Mutating a minibinder against a KTSC domain-containing protein

An isoleucine in a loop marks this site on the target, a KTSC domain-containing protein from Mycobacteriales. Beside it lie a strand bearing a tyrosine and a second, largely polar loop. The binder is a helical miniprotein of 90 residues. Nothing here was measured: all structures and binding effects are computed predictions.

Target sequence: MKFDDTFFSKEDRYSLGIESTSGRYYASIPVSNGIVDYEEYYQISPEQYRIFLDDKTAAIEFVEACRRHEHDELLLQQPGSNRGTPV

Starting binder sequence: SDEEAKEMARKAVANAAKGEYNQEFEKIIEDAARELGFSPQEEKAAKEKFRKAAAEKDEEALFDFFFQLFKNLPKSFFEENPSFYYRFLR

Folding the sequences together gives this model.
Amino acid sequence: MKFDDTFFSKEDRYSLGIESTSGRYYASIPVSNGIVDYEEYYQISPEQYRIFLDDKTAAIEFVEACRRHEHDELLLQQPGSNRGTPV
Amino acid sequence: SDEEAKEMARKAVANAAKGEYNQEFEKIIEDAARELGFSPQEEKAAKEKFRKAAAEKDEEALFDFFFQLFKNLPKSFFEENPSFYYRFLR
Repeated sequence: MKFDDTFFSKEDRYSLGIESTSGRYYASIPVSNGIVDYEEYYQISPEQYRIFLDDKTAAIEFVEACRRHEHDELLLQQPGSNRGTPV
Repeated sequence: SDEEAKEMARKAVANAAKGEYNQEFEKIIEDAARELGFSPQEEKAAKEKFRKAAAEKDEEALFDFFFQLFKNLPKSFFEENPSFYYRFLR
């Protein structure tokens, strides 16, 4: 997989982008397992991607749900047994 | 114990900051990632964190990295890996 960010929000700590191998859109958040930081990537629809670029509140609501583990079915990469927590 | 992990981290920093044993340190990171149940993404992130800190000769970053890594490993991890590249940690 190759993740290409197209939007970055420093204040709200998320990115939007396109996974270029499959063409799938994503929202991503930083996480830490206490040893390393990495990104968790959540698949979104093309319509969600367009909406999140224009509507910061909608994007924040979605990523906050991701932080609560309410969108684990959308994860593009399966977590390991030492899964990080949002940072 | 935390004190044992700190001592091992100090030894690792002394060598890694000099650019010594980097391939051995990456093997240790791979073994530790397997022991700790890291995903492929977490293992990649760990190797990249080490490479950056070593290239920059950032002794504080190297110490923090190795301390956090080693303190989370069971003592048996080091006893079951008697190869020479673990020797400088013990």

At the start, the target's Ile35 lies against binder Phe38, in the loop before helix 3, and against Phe65, Gln68 and Leu69 of helix 4. Binder helix 3 reaches target Val36, Tyr38 and Gln77. Every mutation below is in the binder, and the parent is the best design so far.

1. Q: Glu42 in helix 3 hydrogen-bonds to target Asn33 and Tyr38, while Gln68 rests on target Ile35. Do the predictions advise against p.Glu42Gln with p.Gln68Arg? A: No, the pair boosts predicted binding, and this design becomes the parent. Gln42 keeps the Tyr38 bond, touches target Val36 and bonds to the backbone of target Asn82; Arg68 bonds to that of target Gly34. Both new side chains can donate hydrogen bonds to backbone carbonyls, which may explain the gain, though neither can be credited alone.

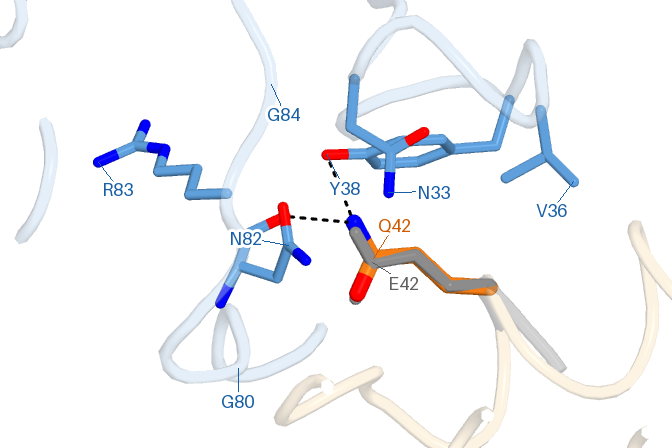
The p.Glu42Gln mutation, with the old side chain gray, the new one orange, and target residues including Asn33, Val36, Tyr38 and Asn82 blue. The close-ups each come from a single predicted structure, whose polar contacts are dashed; the discussion ignores those that don't recur across predictions.

2. Q: In helix 3, Gln41 touches target Gln77, and Gln42 bonds to target Tyr38 and Asn82. How does modelled binding shift, if at all, with p.Gln41Glu and p.Gln42Glu? A: It shifts downward, so the parent stays. Both glutamates lie against target Tyr38, and position 42 trades its hydrogen bonds for one to target Asn33. Lost amide donors or added negative charge could be responsible.

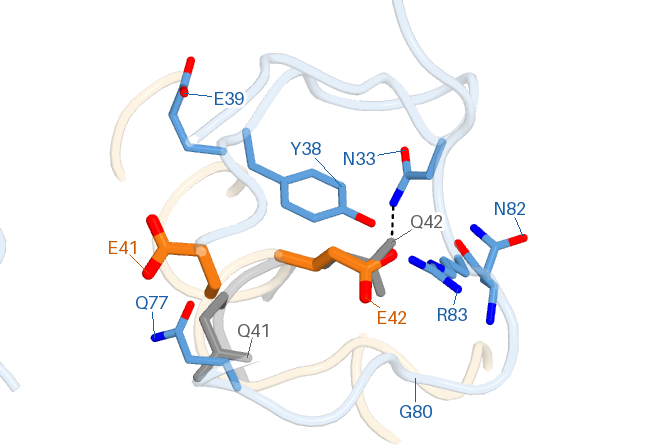
The p.Gln41Glu and p.Gln42Glu mutations near target Asn33, Tyr38, Gln77 and Asn82.

3. Q: Gln42 both touches and hydrogen-bonds to target Tyr38. Is the design predicted to bind worse than the parent after p.Gln42Met? A: Yes, far worse, and it is dropped. Met42 still contacts target Tyr38 and Asn82 but bonds to neither. Methionine is about as long as glutamine, which suggests that filling this space is not enough without a polar tip.

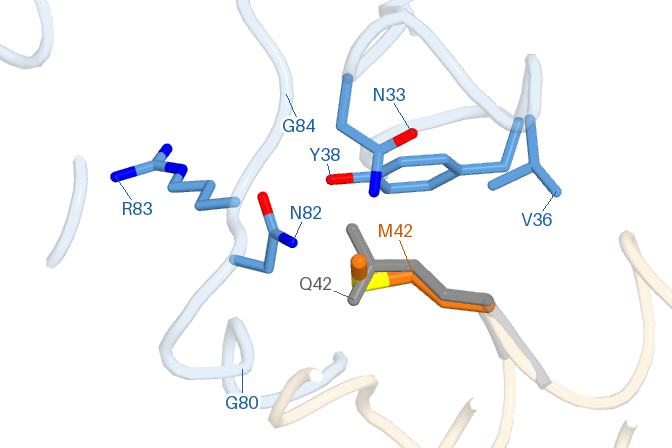
The p.Gln42Met mutation among target Val36, Tyr38 and Asn82.

4. Q: Ala55 in helix 3 makes no lasting contact with the target. Should p.Ala55Gly be avoided? A: Not necessarily; it is predicted to be neutral, and the parent is retained. Gly55 also stays clear of the target. Glycine tends to destabilize helices, but no cost is apparent here.

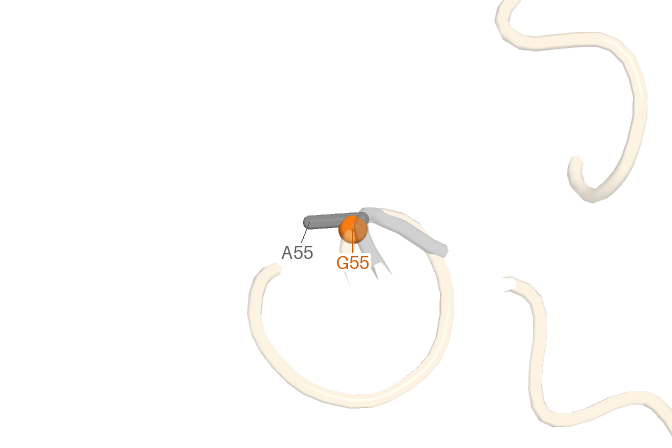
The p.Ala55Gly mutation, with no target residue near enough to draw.

5. Q: In the binder's loops, Tyr21 has no regular target partner, while Gly37 forms backbone hydrogen bonds with target Ser81 and Asn82. Which way, if either, does computed binding move with p.Tyr21Asp and p.Gly37Asp? A: It moves upward, and both are carried forward. Asp21 remains off the interface, and Asp37 only grazes Ser81 and Asn82. The contacts do not explain the gain, which could come from either mutation.

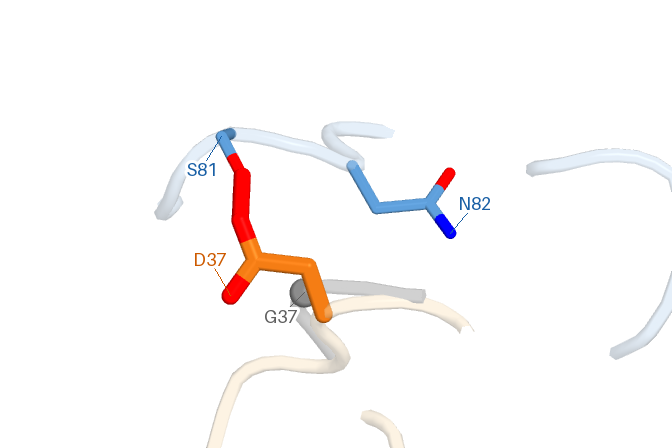
The p.Gly37Asp mutation beside target Ser81 and Asn82.

6. Q: Leu69 in helix 4 leans on target Ile35. Does p.Leu69Phe make a weaker predicted binder than the parent? A: No, it is expected to bind about the same, and leucine stays. Phe69 meets the same isoleucine while nearby contacts rearrange, so the ring seems an adequate hydrophobic substitute with no net advantage.

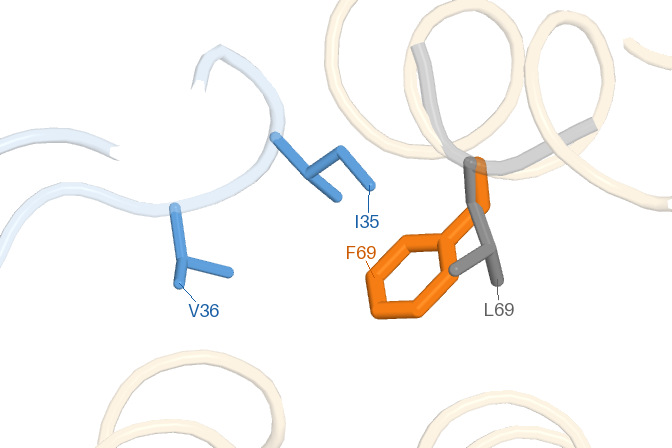
The p.Leu69Phe mutation beside target Ile35 and Val36.

7. Q: Gln41 now lies against target Tyr38 and Gln77 and bonds to the backbone of target Gln78. Is p.Gln41Glu a mutation to avoid? A: Yes, predicted binding drops sharply, and the parent stands. Glu41 keeps only the Tyr38 contact. Its shape is nearly that of glutamine, so the likely trouble is a charged group that cannot donate a hydrogen bond to the target backbone.

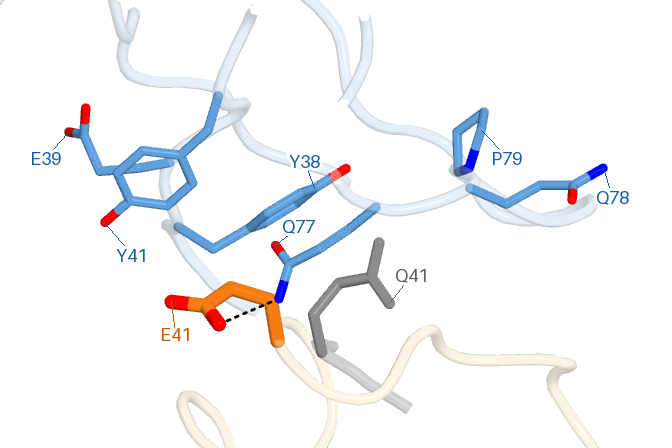
The p.Gln41Glu mutation near target Tyr38, Gln77 and Gln78.

8. Q: Ser39, in the loop before helix 3, brushes target Gln78 and Pro79. What happens to modelled binding with p.Ser39Ala? A: It rises, and this design becomes the parent. Ala39 touches the same residues just as lightly. A methyl group might suit the neighboring proline better than a hydroxyl does, but the contacts show no clear cause.

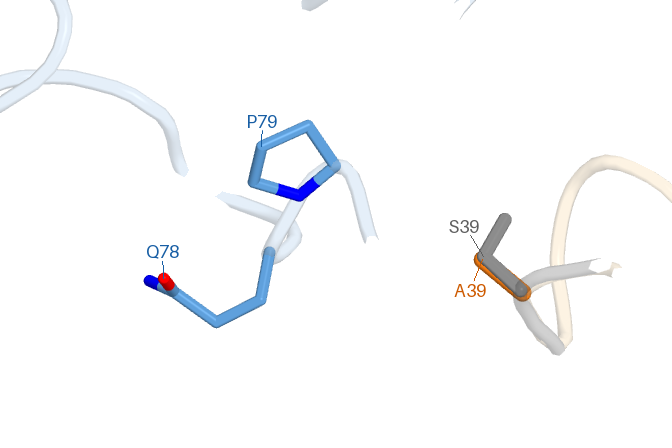
The p.Ser39Ala mutation beside target Gln78 and Pro79.

9. Q: Phe38 sits against target Ile35 and Asn82, and Gln42 bonds to target Tyr38 and Asn82. Is predicted binding worse than the parent's after p.Phe38Tyr and p.Gln42Tyr? A: Yes, it is worse, and neither is kept. The binder's new Tyr38 retains the phenylalanine's partners, but Tyr42 gives up its hydrogen bonds and rests on target Ile35. Gln41 also loses its bond to target Gln78. A bulky ring at 42 may disrupt this polar cluster, although its effect is not isolated.

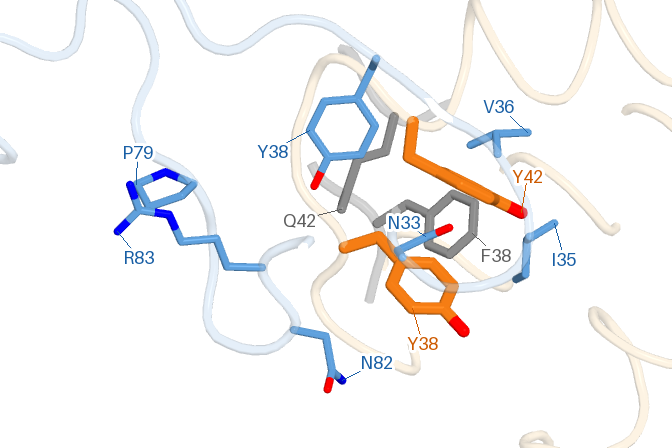
The p.Phe38Tyr and p.Gln42Tyr mutations near target Ile35, Tyr38 and Asn82.

10. Q: Gln42 and Arg68 hydrogen-bond to the target backbone at Asn82 and Gly34, respectively. Should p.Gln42Asn with p.Arg68Thr be avoided? A: Yes, predicted binding falls steeply, and the parent remains. No reliable bound arrangement emerges, so new contacts cannot be described. Both replacements are polar but shorter, and one or both may fail to reach the target.

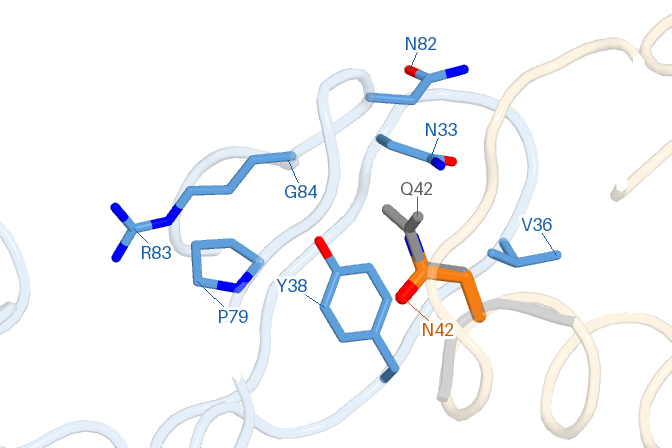
The p.Gln42Asn mutation, drawn with target Val36, Tyr38 and Asn82.

11. Q: Lys49 in helix 3 bonds to the backbone of target Ile35, and Arg68 to that of target Gly34. How does computed binding shift, if at all, with p.Lys49Leu and p.Arg68Tyr? A: It hardly shifts, and the parent is unchanged. Leu49 loses steady contact, while Tyr68 settles on target Ile35. Either those hydrogen bonds contribute little, or the new packing offsets their loss.

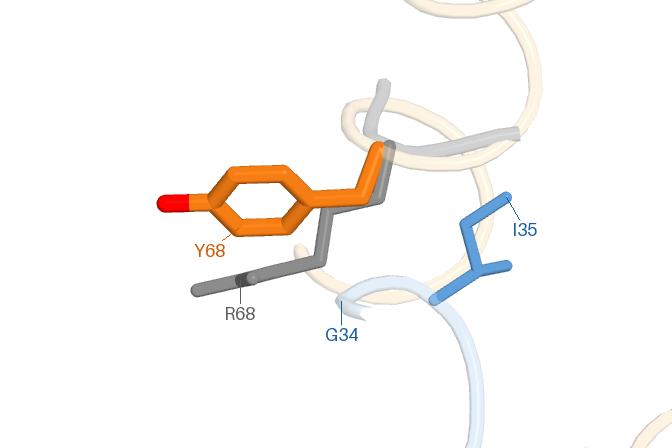
The p.Arg68Tyr mutation beside target Gly34 and Ile35.

12. Q: In the current parent, Leu69 only skims target Ile35. Is the design expected to bind worse after p.Leu69Ala? A: Yes, predicted binding weakens, so leucine is retained. Ala69 also skims Ile35, and the contacts offer little explanation. Leucine's larger hydrophobic surface may shelter the isoleucine or support the binder's own packing.

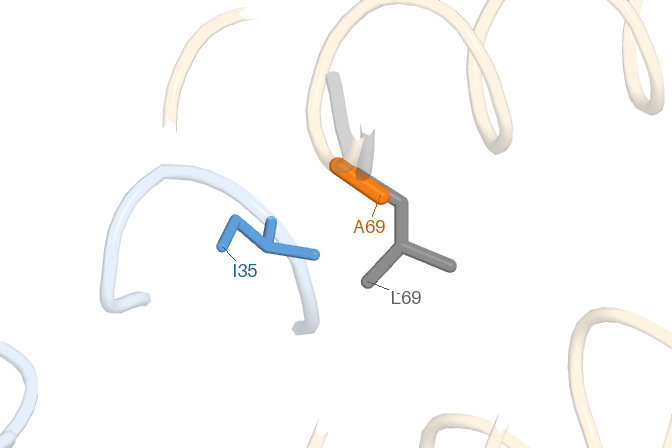
The p.Leu69Ala mutation beside target Ile35.

13. Q: Gln41 contacts target Tyr38 and Gln77 and bonds to the Gln78 backbone. Do the predictions warn against p.Gln41Arg? A: Yes, modelled binding drops greatly, and glutamine stays. Arg41 keeps all those interactions, so the contacts alone do not account for the loss. Together with the glutamate result, this suggests a preference for a neutral side chain of glutamine's size.

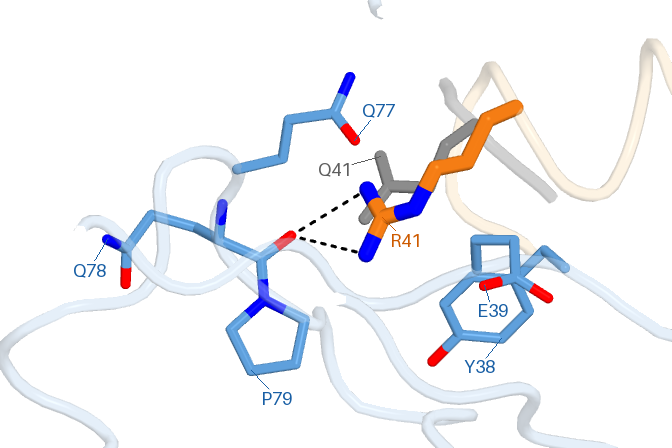
The p.Gln41Arg mutation near target Tyr38, Gln77 and Gln78.

14. Q: Phe38 touches target Ile35 and Asn82, while Gln42 links target Tyr38 and Asn82. How does predicted binding respond to p.Phe38Leu with p.Gln42Glu? A: It stays about level, and the parent is kept. Leu38 makes only light contact, and Glu42 bonds to target Tyr38 but not Asn82. The backbone of binder Asp37 gains bonds to target Ser81 and Asn82, which may compensate. Glutamate at 42 thus appears tolerable in some settings.

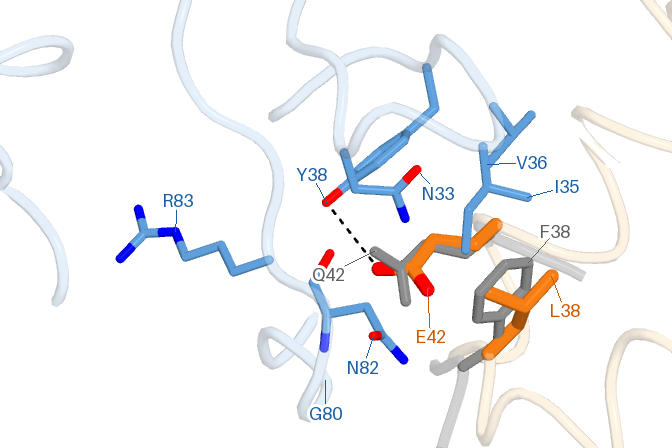
The p.Phe38Leu and p.Gln42Glu mutations near target Ile35, Val36, Tyr38 and Asn82.

15. Q: Asp31 in helix 2 has no persistent target contact. Does p.Asp31Asn leave a poorer predicted binder than the parent? A: No, it is predicted to bind better and becomes the parent. Asn31 is likewise off the interface, and Lys49 loses its bond to target Ile35. Removing a negative charge might help against a target that is acidic overall, but no direct contact explains the gain.

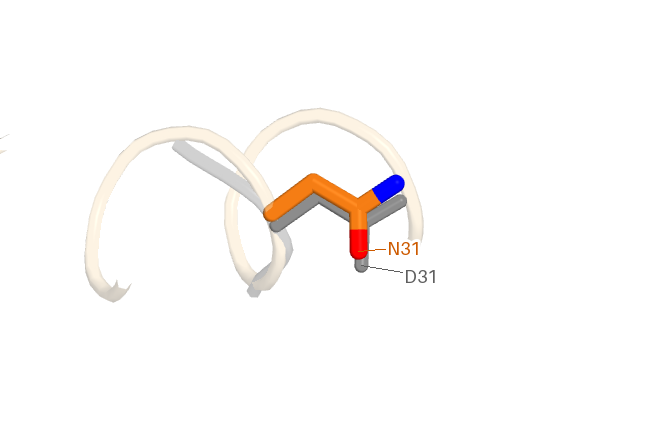
The p.Asp31Asn mutation, with no target residue within drawing distance.

16. Q: Leu69 rests against target Ile35 in this parent. Should p.Leu69Trp be avoided? A: Yes, predicted binding drops, and the mutation is discarded. Trp69 still meets Ile35, and Arg68 gains a salt bridge to the target's Asp37, so lost contacts are not the explanation. Given the alanine and phenylalanine results, tryptophan probably exceeds the size this position accommodates.

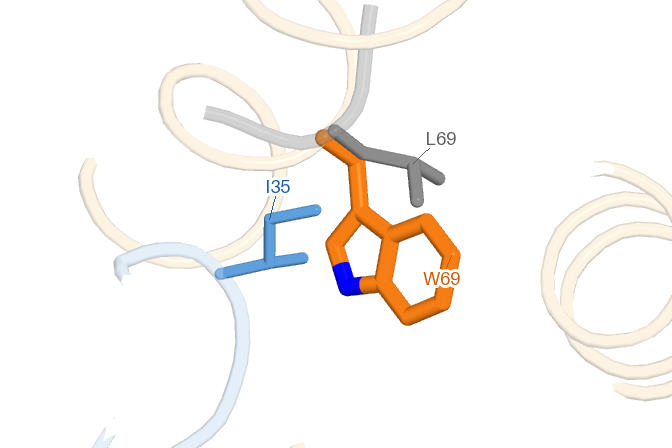
The p.Leu69Trp mutation beside target Ile35.

Design 15 is the best overall, with a confidently modelled interface and far better predicted binding than the start. It carries p.Tyr21Asp, p.Asp31Asn, p.Gly37Asp, p.Ser39Ala, p.Glu42Gln and p.Gln68Arg.

Final binder sequence: SDEEAKEMARKAVANAAKGEDNQEFEKIIENAARELDFAPQQEKAAKEKFRKAAAEKDEEALFDFFFRLFKNLPKSFFEENPSFYYRFLR

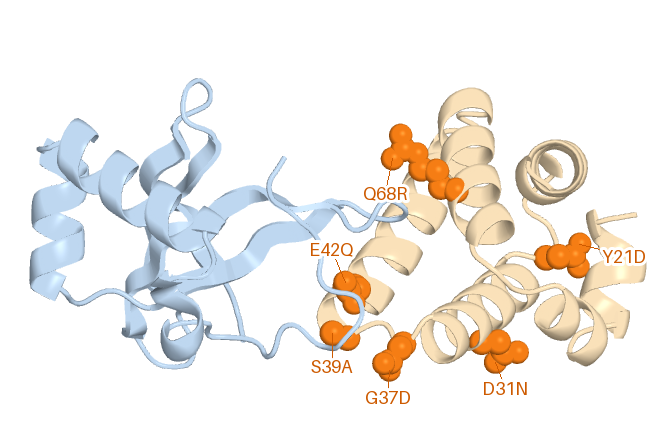
The final complex, with the target pale blue, the binder pale orange and side chains that differ from the start as orange spheres.

The predictions favor glutamines at binder positions 41 and 42, where they lie against target Tyr38 and hydrogen-bond to the target backbone at Gln78 and Asn82. Binder Leu36 and Asp37 add bonds to the same target loop. Around target Ile35, the favored arrangement uses binder Phe38, Arg68, Leu69 and Asn72, with Phe38 and Ala45 covering target Val36. Position 69 does best with a hydrophobic side chain the size of leucine or phenylalanine, while 49 and 68 allow some variation. Alanine at 39 and asparagine at 31 are also favored, as are aspartates at 21 and 37 taken together, for unclear reasons.

The predictions disfavor glutamate or arginine at 41, methionine at 42, and alanine or tryptophan at 69. They also argue against placing tyrosines at both 38 and 42, or shortening the side chains at 42 and 68 together.